# Designing a minibinder against a glyoxalase

The target is a glyoxalase from Gammaproteobacteria.

Target sequence: MSGRLHHVSITCASLTASLAFYRQFGFIINQDFQDEQCTIVLLQSRNTHIELFTFTDVVSAKTHEDLIYLKAIGIRHLAIEVDDLIKMHQTLSTTTTVTPIKQARLGSFNYFFCYDPDGNQIEVLNINNGMKGII

Starting binder sequence: MRVDWGRLSEEEREDLGLVAAVVAYIRRFRGAEAARLEVRNALRAARVLGFSERVRRLIRRMSLDDFREALREAVEEVGPEEYRFYRRAV

In silico complex, binder last:
């Protein structure tokens, strides 16, 4: 028996901002839940999901450095594979900070980082075998 | 106030429609205080997300009732498919 990653959960300060950000990668609302204290939205793109939480009393406990420092124990970043890395890099660079496209030290892909509205580091990648002419 | 959708670009209509949808949805189920917090947090993020100055100005001036009316208009006239989950807010 094997498992498959279904989703990651992100608590966000603004549901609007996170929806606008993740729709750029094709994540659209699949399911939702609300009560007096929280909103939960399950986004889906193909067979993968992102679960967004908002709460009336959220706490922002981490600095940008804490979120992106690789030596910090915990989840480091999400990785989203896209069909056209150069086009996505160009699109995202108009609205958010993006790093230069680089070749991964591990595996056969090129990537860059960007940051969601809450400062979470997002790795955007494409697998090299399908990426002729990326540079 | 009433949104003059005809003066907005396609991208501006999509951005404002999203804000209206989320704010109205939160208001309906979590109340006015939660909705006002969402407006404030969305405005804090709006410049980084590339929302135009016109859209940001509109959001700042709109009441909660204005967002609900804008959602109703968006569902019916400007691009309803992505708003179907939010129709329950109106």
């Amino acid at each position: 028996m094997s498992g498959r990653l279904h989703h990651v959960s992100i608590t966000c300060a603004s549901l609007t901002a996170s929806l606008a950000f993740y729709r750029q990668f094709g994540f659209i609302i699949n399911q939702d839940f609300q009560d007096e204290q929280c909103t939960i939205v399950l986004l889906q793109s193909r067979n993968t999901h992102i679960e967004l939480f908002t709460f009336t009393d959220v706490v922002s406990a981490k600095t940008h450095e804490d979120l992106i420092y690789l030596k910090a124990i915990g989840i480091r970043h999400l990785a989203i594979e896209v069909d056209d890395l150069i086009k996505m890099h160009q699109t995202l660079s108009t609205t958010t900070t993006v790093t230069p496209i680089k070749q991964a030290r591990l595996g056969s892909f090129n990537y860059f980082f960007c940051y969601d509205p809450d400062g979470n580091q997002i790795e955007v990648l494409n697998i090299n075998n399908g990426m002729k002419g990326i540079i | 106030m009433r949104v003059d959708w005809g003066r907005l670009s396609e991208e501006e209509r999509e951005d404002l429609g999203l804000v209206a949808a989320v704010v109205a949805y939160i208001r309906r189920f979590r109340g006015a205080e939660a909705a006002r917090l969402e407006v404030r947090n969305a405005l804090r993020a709006a410049r980084v997300l590339g929302f135009s100055e016109r859209v940001r100005r509109l959001i700042r001036r709109m009441s909660l009732d204005d967002f609900r009316e804008a959602l109703r208009e968006a569902v019916e006239e400007v691009g309803p498919e992505e708003y179907r989950f939010y129709r329950r807010a109106v």

All structures and outcomes here come from computation, not from laboratory measurement.

## Around the target's E36 loop

Candidate 1: what do the binder mutations R30W and L37T do?

Result: Predicted affinity decreases, so the starting design remains the parent sequence, the best so far, on which each candidate is built. Binder R30 hydrogen-bonds to target T39, T54 and T56. Tryptophan covers these threonines and bonds to the target's D35 backbone, but that probably repays the lost bonds only in part. Binder position 37 loses a marginal contact.

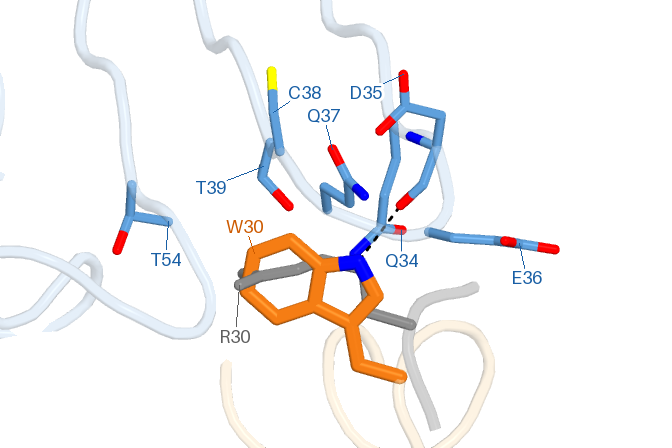
R30W near target Q34 to T39 and T54, with the old side chain gray, the new one orange and the target blue. Dashes in these pictures mark polar contacts in a single prediction; some don't hold up in repeat predictions, and the text doesn't count them.

Candidate 2: how do F29R and L37R fare?

Result: Computed binding goes up, and both mutations enter the parent sequence. Binder F29, in helix 1, only rests against target Q34. Arginine keeps that contact, bonds to the Q34 backbone, reaches D35 and forms a salt bridge with E36. Positive charge plausibly suits this acidic patch, though binder R37, which still just grazes target T56, may contribute.

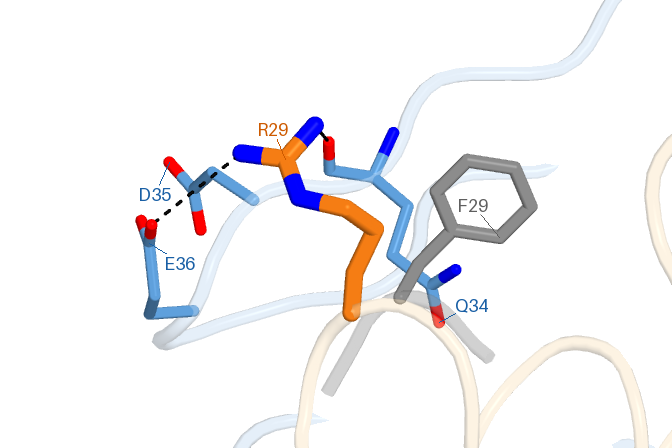
F29R beside target Q34, D35 and E36.

## Binder helices 1 and 2, facing target T16 and D32

Candidate 3: what follows from V22T and Y25L?

Result: Predicted binding is much weaker. Binder T22 keeps valine's contacts with target L15 and T16 and adds a hydrogen bond to T16. Binder L25, lacking tyrosine's ring and hydroxyl, still meets target Q34 but loses the hydrogen bond to D32 and the packing against D32 and T39. Those losses may outweigh the new bond.

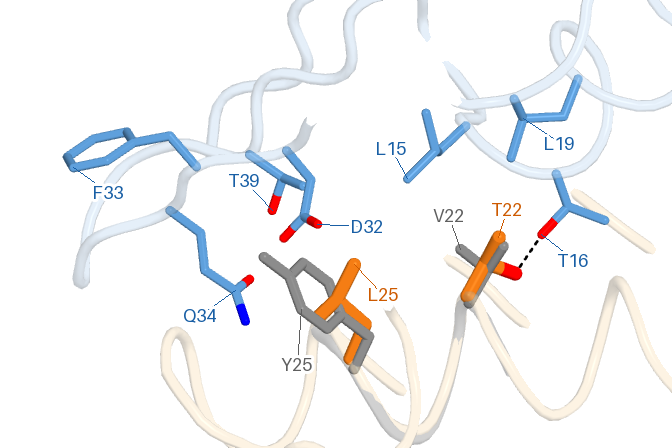
Y25L and V22T with target L15, T16, D32, Q34 and T39.

Candidate 4: what about E14G and V19R?

Result: This is a far poorer predicted binder, with no reliable placement on the target. In the parent sequence, V19 lies against target T16 and E14 only brushes target R23. Arginine may crowd the T16 contact, while glycine may loosen helix 1.

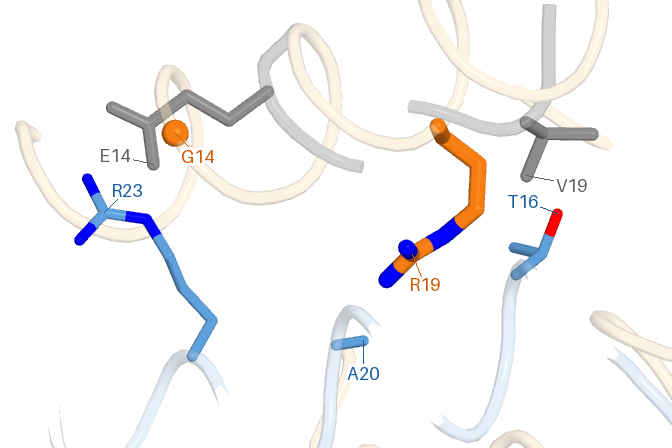
V19R and E14G near target T16, A20 and R23.

Candidate 5: how does the binder respond to Y25E and N41R?

Result: Computed binding goes down sharply. Binder R41 retains asparagine's contacts with target A13 and S14 and adds a bond to the T56 backbone. Binder E25, however, replaces tyrosine's contacts with a negative charge beside target D32, making repulsion a likely cost.

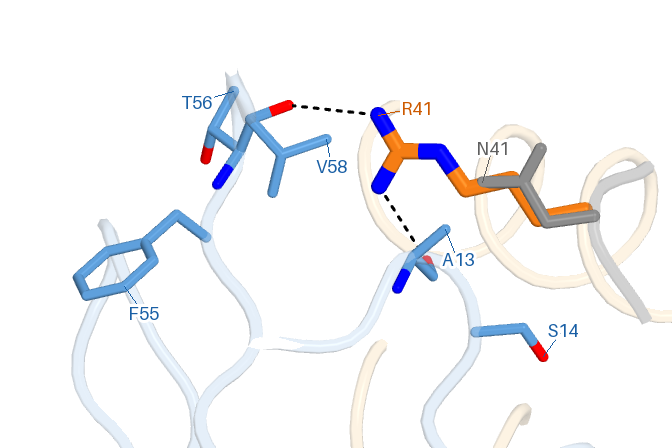
N41R among target A13, S14, F55 and T56.

Candidate 6: what happens with E14K and E38L?

Result: The pair is predicted to be very damaging, and the bound arrangement is uncertain. Binder E38, in helix 2, hydrogen-bonds to target S14 and T16 and to the backbone of L15 and T16. A carboxylate suits the exposed amide groups at the start of this target helix, whereas leucine cannot accept their bonds. The charge reversal at binder position 14, near target R23, may also matter.

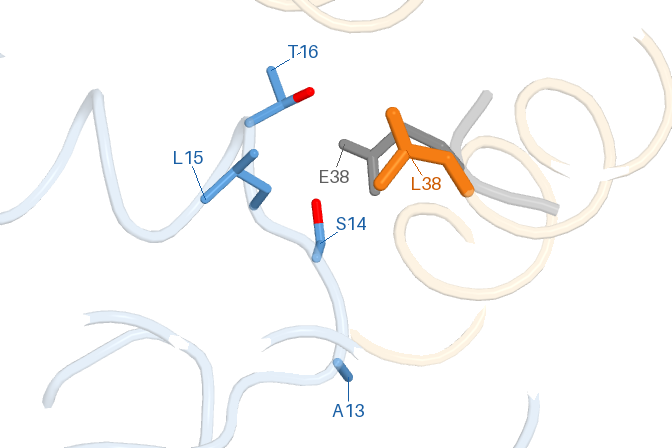
E38L beside target A13 to T16.

Candidate 7: what do E38T and V48E bring?

Result: Predicted affinity decreases steeply, leaving no trustworthy model of the complex. Threonine is polar, but probably too short to reproduce binder E38's bonds, and it has no charge. Binder V48 only skims target T95, though its replacement cannot be ruled out as a cause.

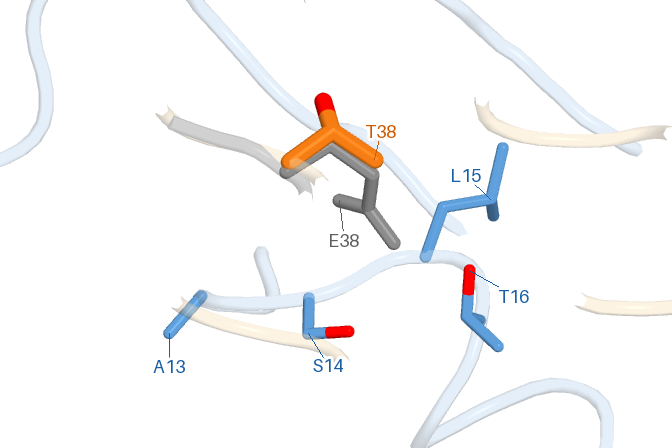
E38T overlaid on the parent's pose, with target A13 to T16.

Candidate 8: what if Y25N accompanies E38T?

Result: Modelled binding is far weaker, and the binder's position is unresolved. Both side chains become shorter, so N25 may fall short of target D32, and T38 of target S14 to T16. Polarity seems of little use without reach.

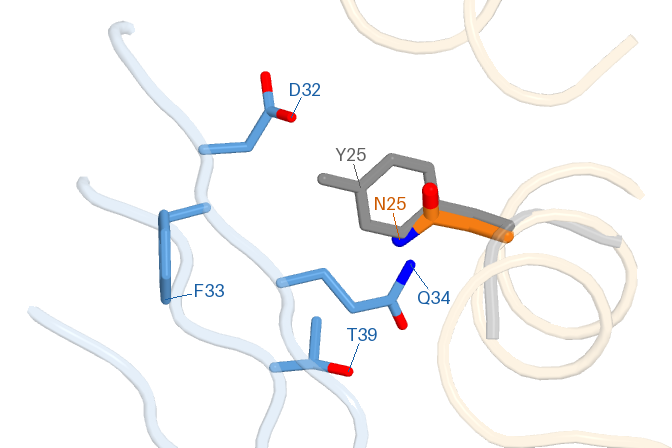
Y25N overlaid on the parent's pose, with target D32, F33, Q34 and T39.

Candidate 9: how do E14Y and L18V compare with the parent sequence?

Result: They make a much poorer predicted binder, whose contacts cannot be read reliably. Binder L18 spans T16, L19 and A20 on the target helix. Valine is shorter and less suited to helices, so it may cover that patch badly. The effect of tyrosine at peripheral position 14 is not isolated.

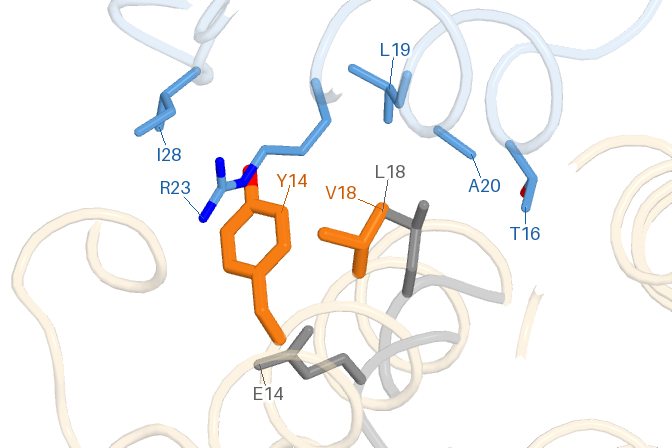
L18V and E14Y facing target T16, L19, A20 and R23.

Candidate 10: what is the effect of L18H and I26K?

Result: Computed binding drops a long way, and no dependable complex emerges. Histidine brings a polar ring to the largely nonpolar patch that binder L18 covers, a plausible mismatch. Lysine adds charge where binder I26 makes only glancing contact with target Q34 and T39.

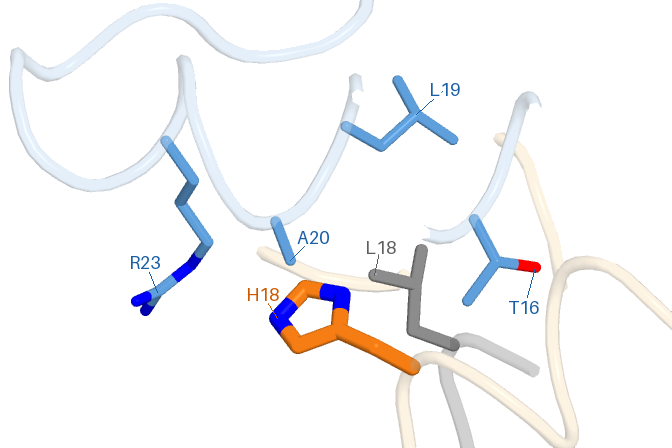
L18H with target T16, L19, A20 and R23.

Candidate 11: where do V22S and E38F lead?

Result: Predicted affinity decreases greatly, with the docking left in doubt. Serine offers target L15 and T16 less nonpolar surface than valine, and phenylalanine cannot supply binder E38's hydrogen bonds. Either change could undermine the hold on this helix.

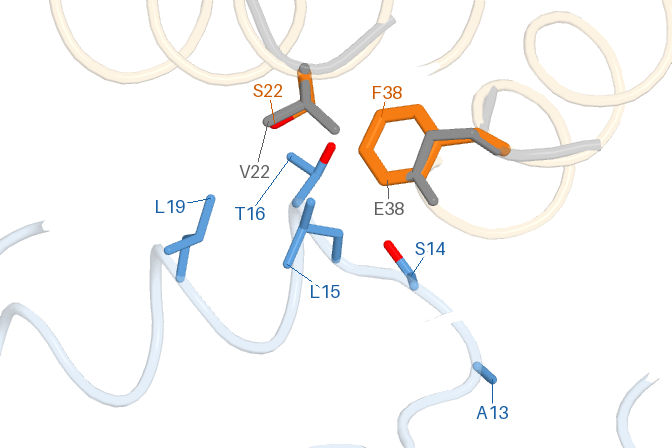
E38F and V22S overlaid on the parent's pose, near target A13 to T16 and L19.

## The rim at binder helices 3 and 6

Candidate 12: what happens with L49R and R84L?

Result: Predicted binding is stronger, and both mutations join R29 and R37 in the parent sequence. Binder L49 touches target A17 and F21, while arginine finds no lasting partner. Position 84 has no consistent target contact before or after. The contacts do not explain this gain.

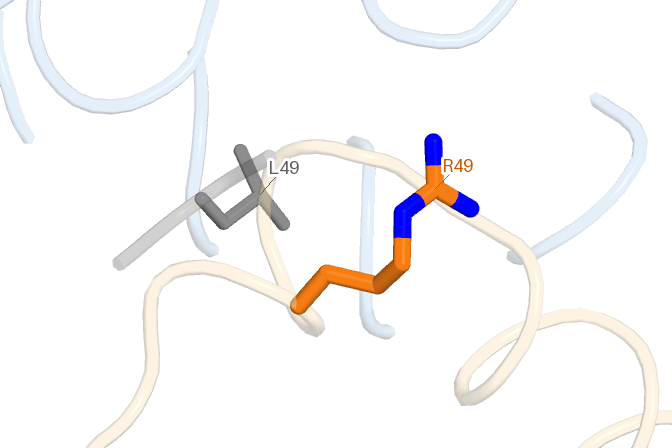
L49R, with the earlier binder overlaid on the new pose and no target residue near enough to draw.

## Along binder helix 1

Candidate 13: how do V19L and R30H fare?

Result: Computed binding goes down heavily, and the model cannot place the binder with confidence. In the parent sequence, R30 bonds to target T39, T54, T56 and the F55 backbone. Histidine probably cannot span that network, and the larger leucine at position 19 may fit less well against target T16.

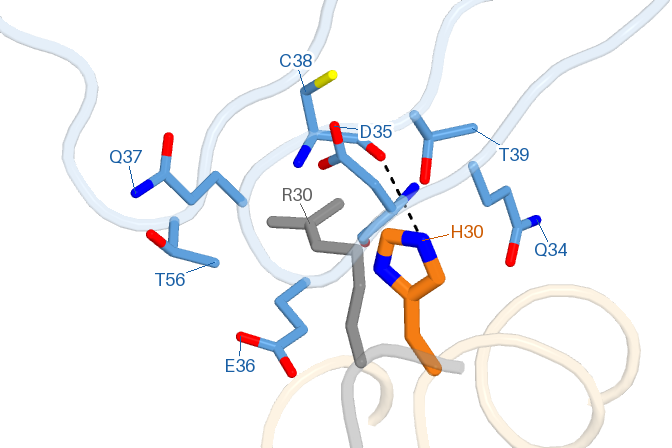
R30H near target Q34 to T39 and T56.

Candidate 14: what about Y25F and R30A?

Result: Together they are predicted to be highly damaging. Binder F25 preserves the ring's packing against target D32, Q34 and T39, but has no hydroxyl to bond with D32. Binder A30 gives up arginine's whole network for faint contacts. Lost hydrogen bonds are a likely cause, though each position's share is unknown.

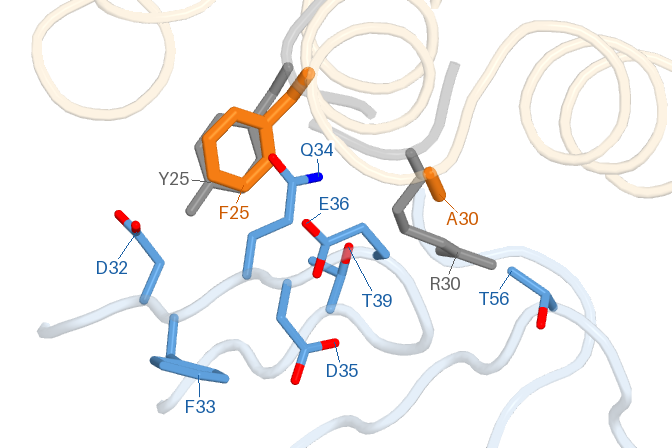
R30A and Y25F with target D32 to E36, T39 and T56.

Candidate 15: what do V22K and A42S do?

Result: This is a far poorer predicted binder, without a credible bound structure. Binder V22 and A42 both sit against target T16, and V22 also meets L15. A long, charged lysine may not fit there, and serine makes a small nonpolar contact more polar.

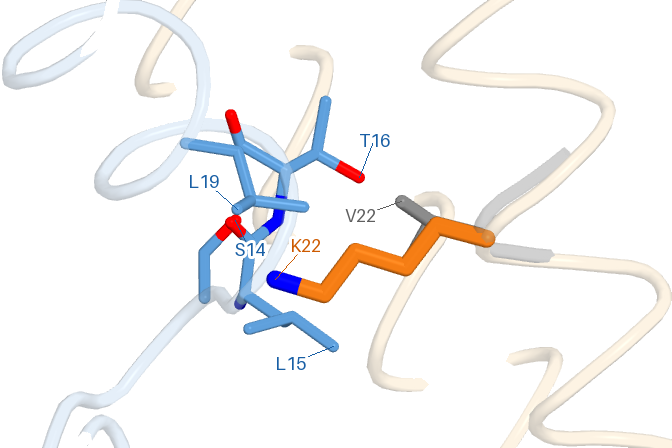
V22K overlaid on the parent's pose, beside target S14, L15, T16 and L19.

## The edge near target F21 and R23

Candidate 16: what follows from D15T and R47V?

Result: Predicted binding is much weaker. Binder V47 gains a contact with target F21 that arginine lacks, but T15 loses aspartate's salt bridge to target R23. Binder Y25, R30 and N41 also shed some packing. The new nonpolar contact appears too little to offset these losses.

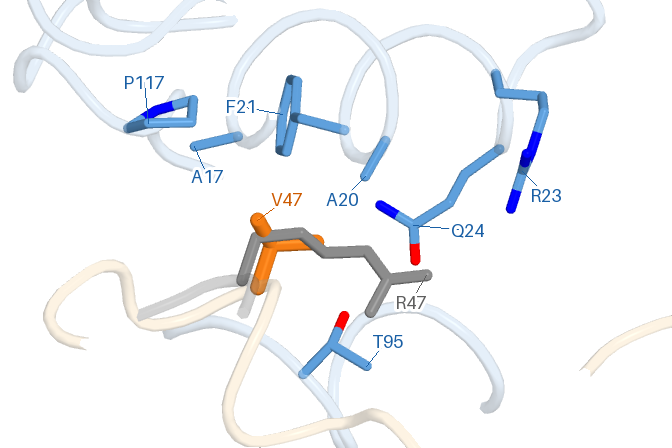
R47V near target A20, F21, R23 and T95.

Candidate 17: how does the binder respond to R47P and G50Y?

Result: Predicted affinity decreases. Binder G50 hardly reaches target T95, whereas tyrosine lies against A17, F21, T95 and P117. However, proline, which only brushes T95, may distort binder helix 3, and binder Y25 loses its packing against target D32.

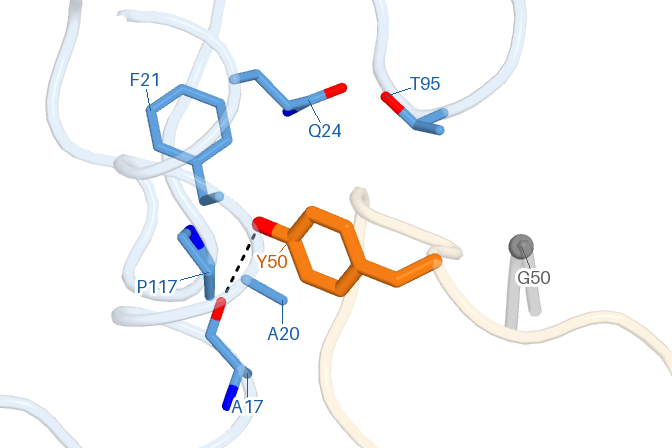
G50Y among target A17, F21, T95 and P117.

## The whole interface

The best design is candidate 12, which carries F29R, L37R, L49R and R84L. It is a far better predicted binder than the start, and its interface is modelled with confidence.

Final sequence: MRVDWGRLSEEEREDLGLVAAVVAYIRRRRGAEAARREVRNALRAARVRGFSERVRRLIRRMSLDDFREALREAVEEVGPEEYLFYRRAV

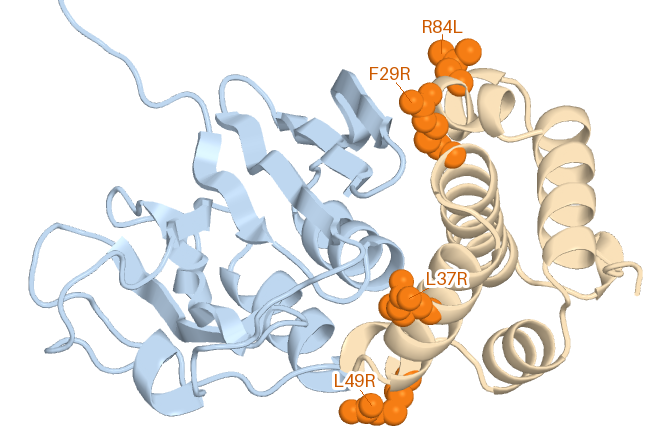
The final complex, with the target pale blue, the binder pale orange and side chains that differ from the start as orange spheres.

Because the mutations come in pairs, preferences at single positions are inferences. The predictions favor a binder with polar side chains of the right reach: E38 at the start of the target helix, R30 among target T39, T54 and T56, Y25 against target D32 and Q34, and D15 opposite target R23. They also favor keeping the nonpolar binder residues L18, V19, V22 and A42 around target T16. Arginine at binder position 29, introduced with R37, appears to suit the acidic loop, although the final model retains only its contact with target Q34.

The predictions argue against shortening the polar anchors, placing negative charge beside target D32, or bringing charge or polarity into the nonpolar cluster. Glycine or proline within the binder's helices may also be costly. Extra packing near target F21 brings no predicted gain in the pairs tried, where established contacts are lost alongside it.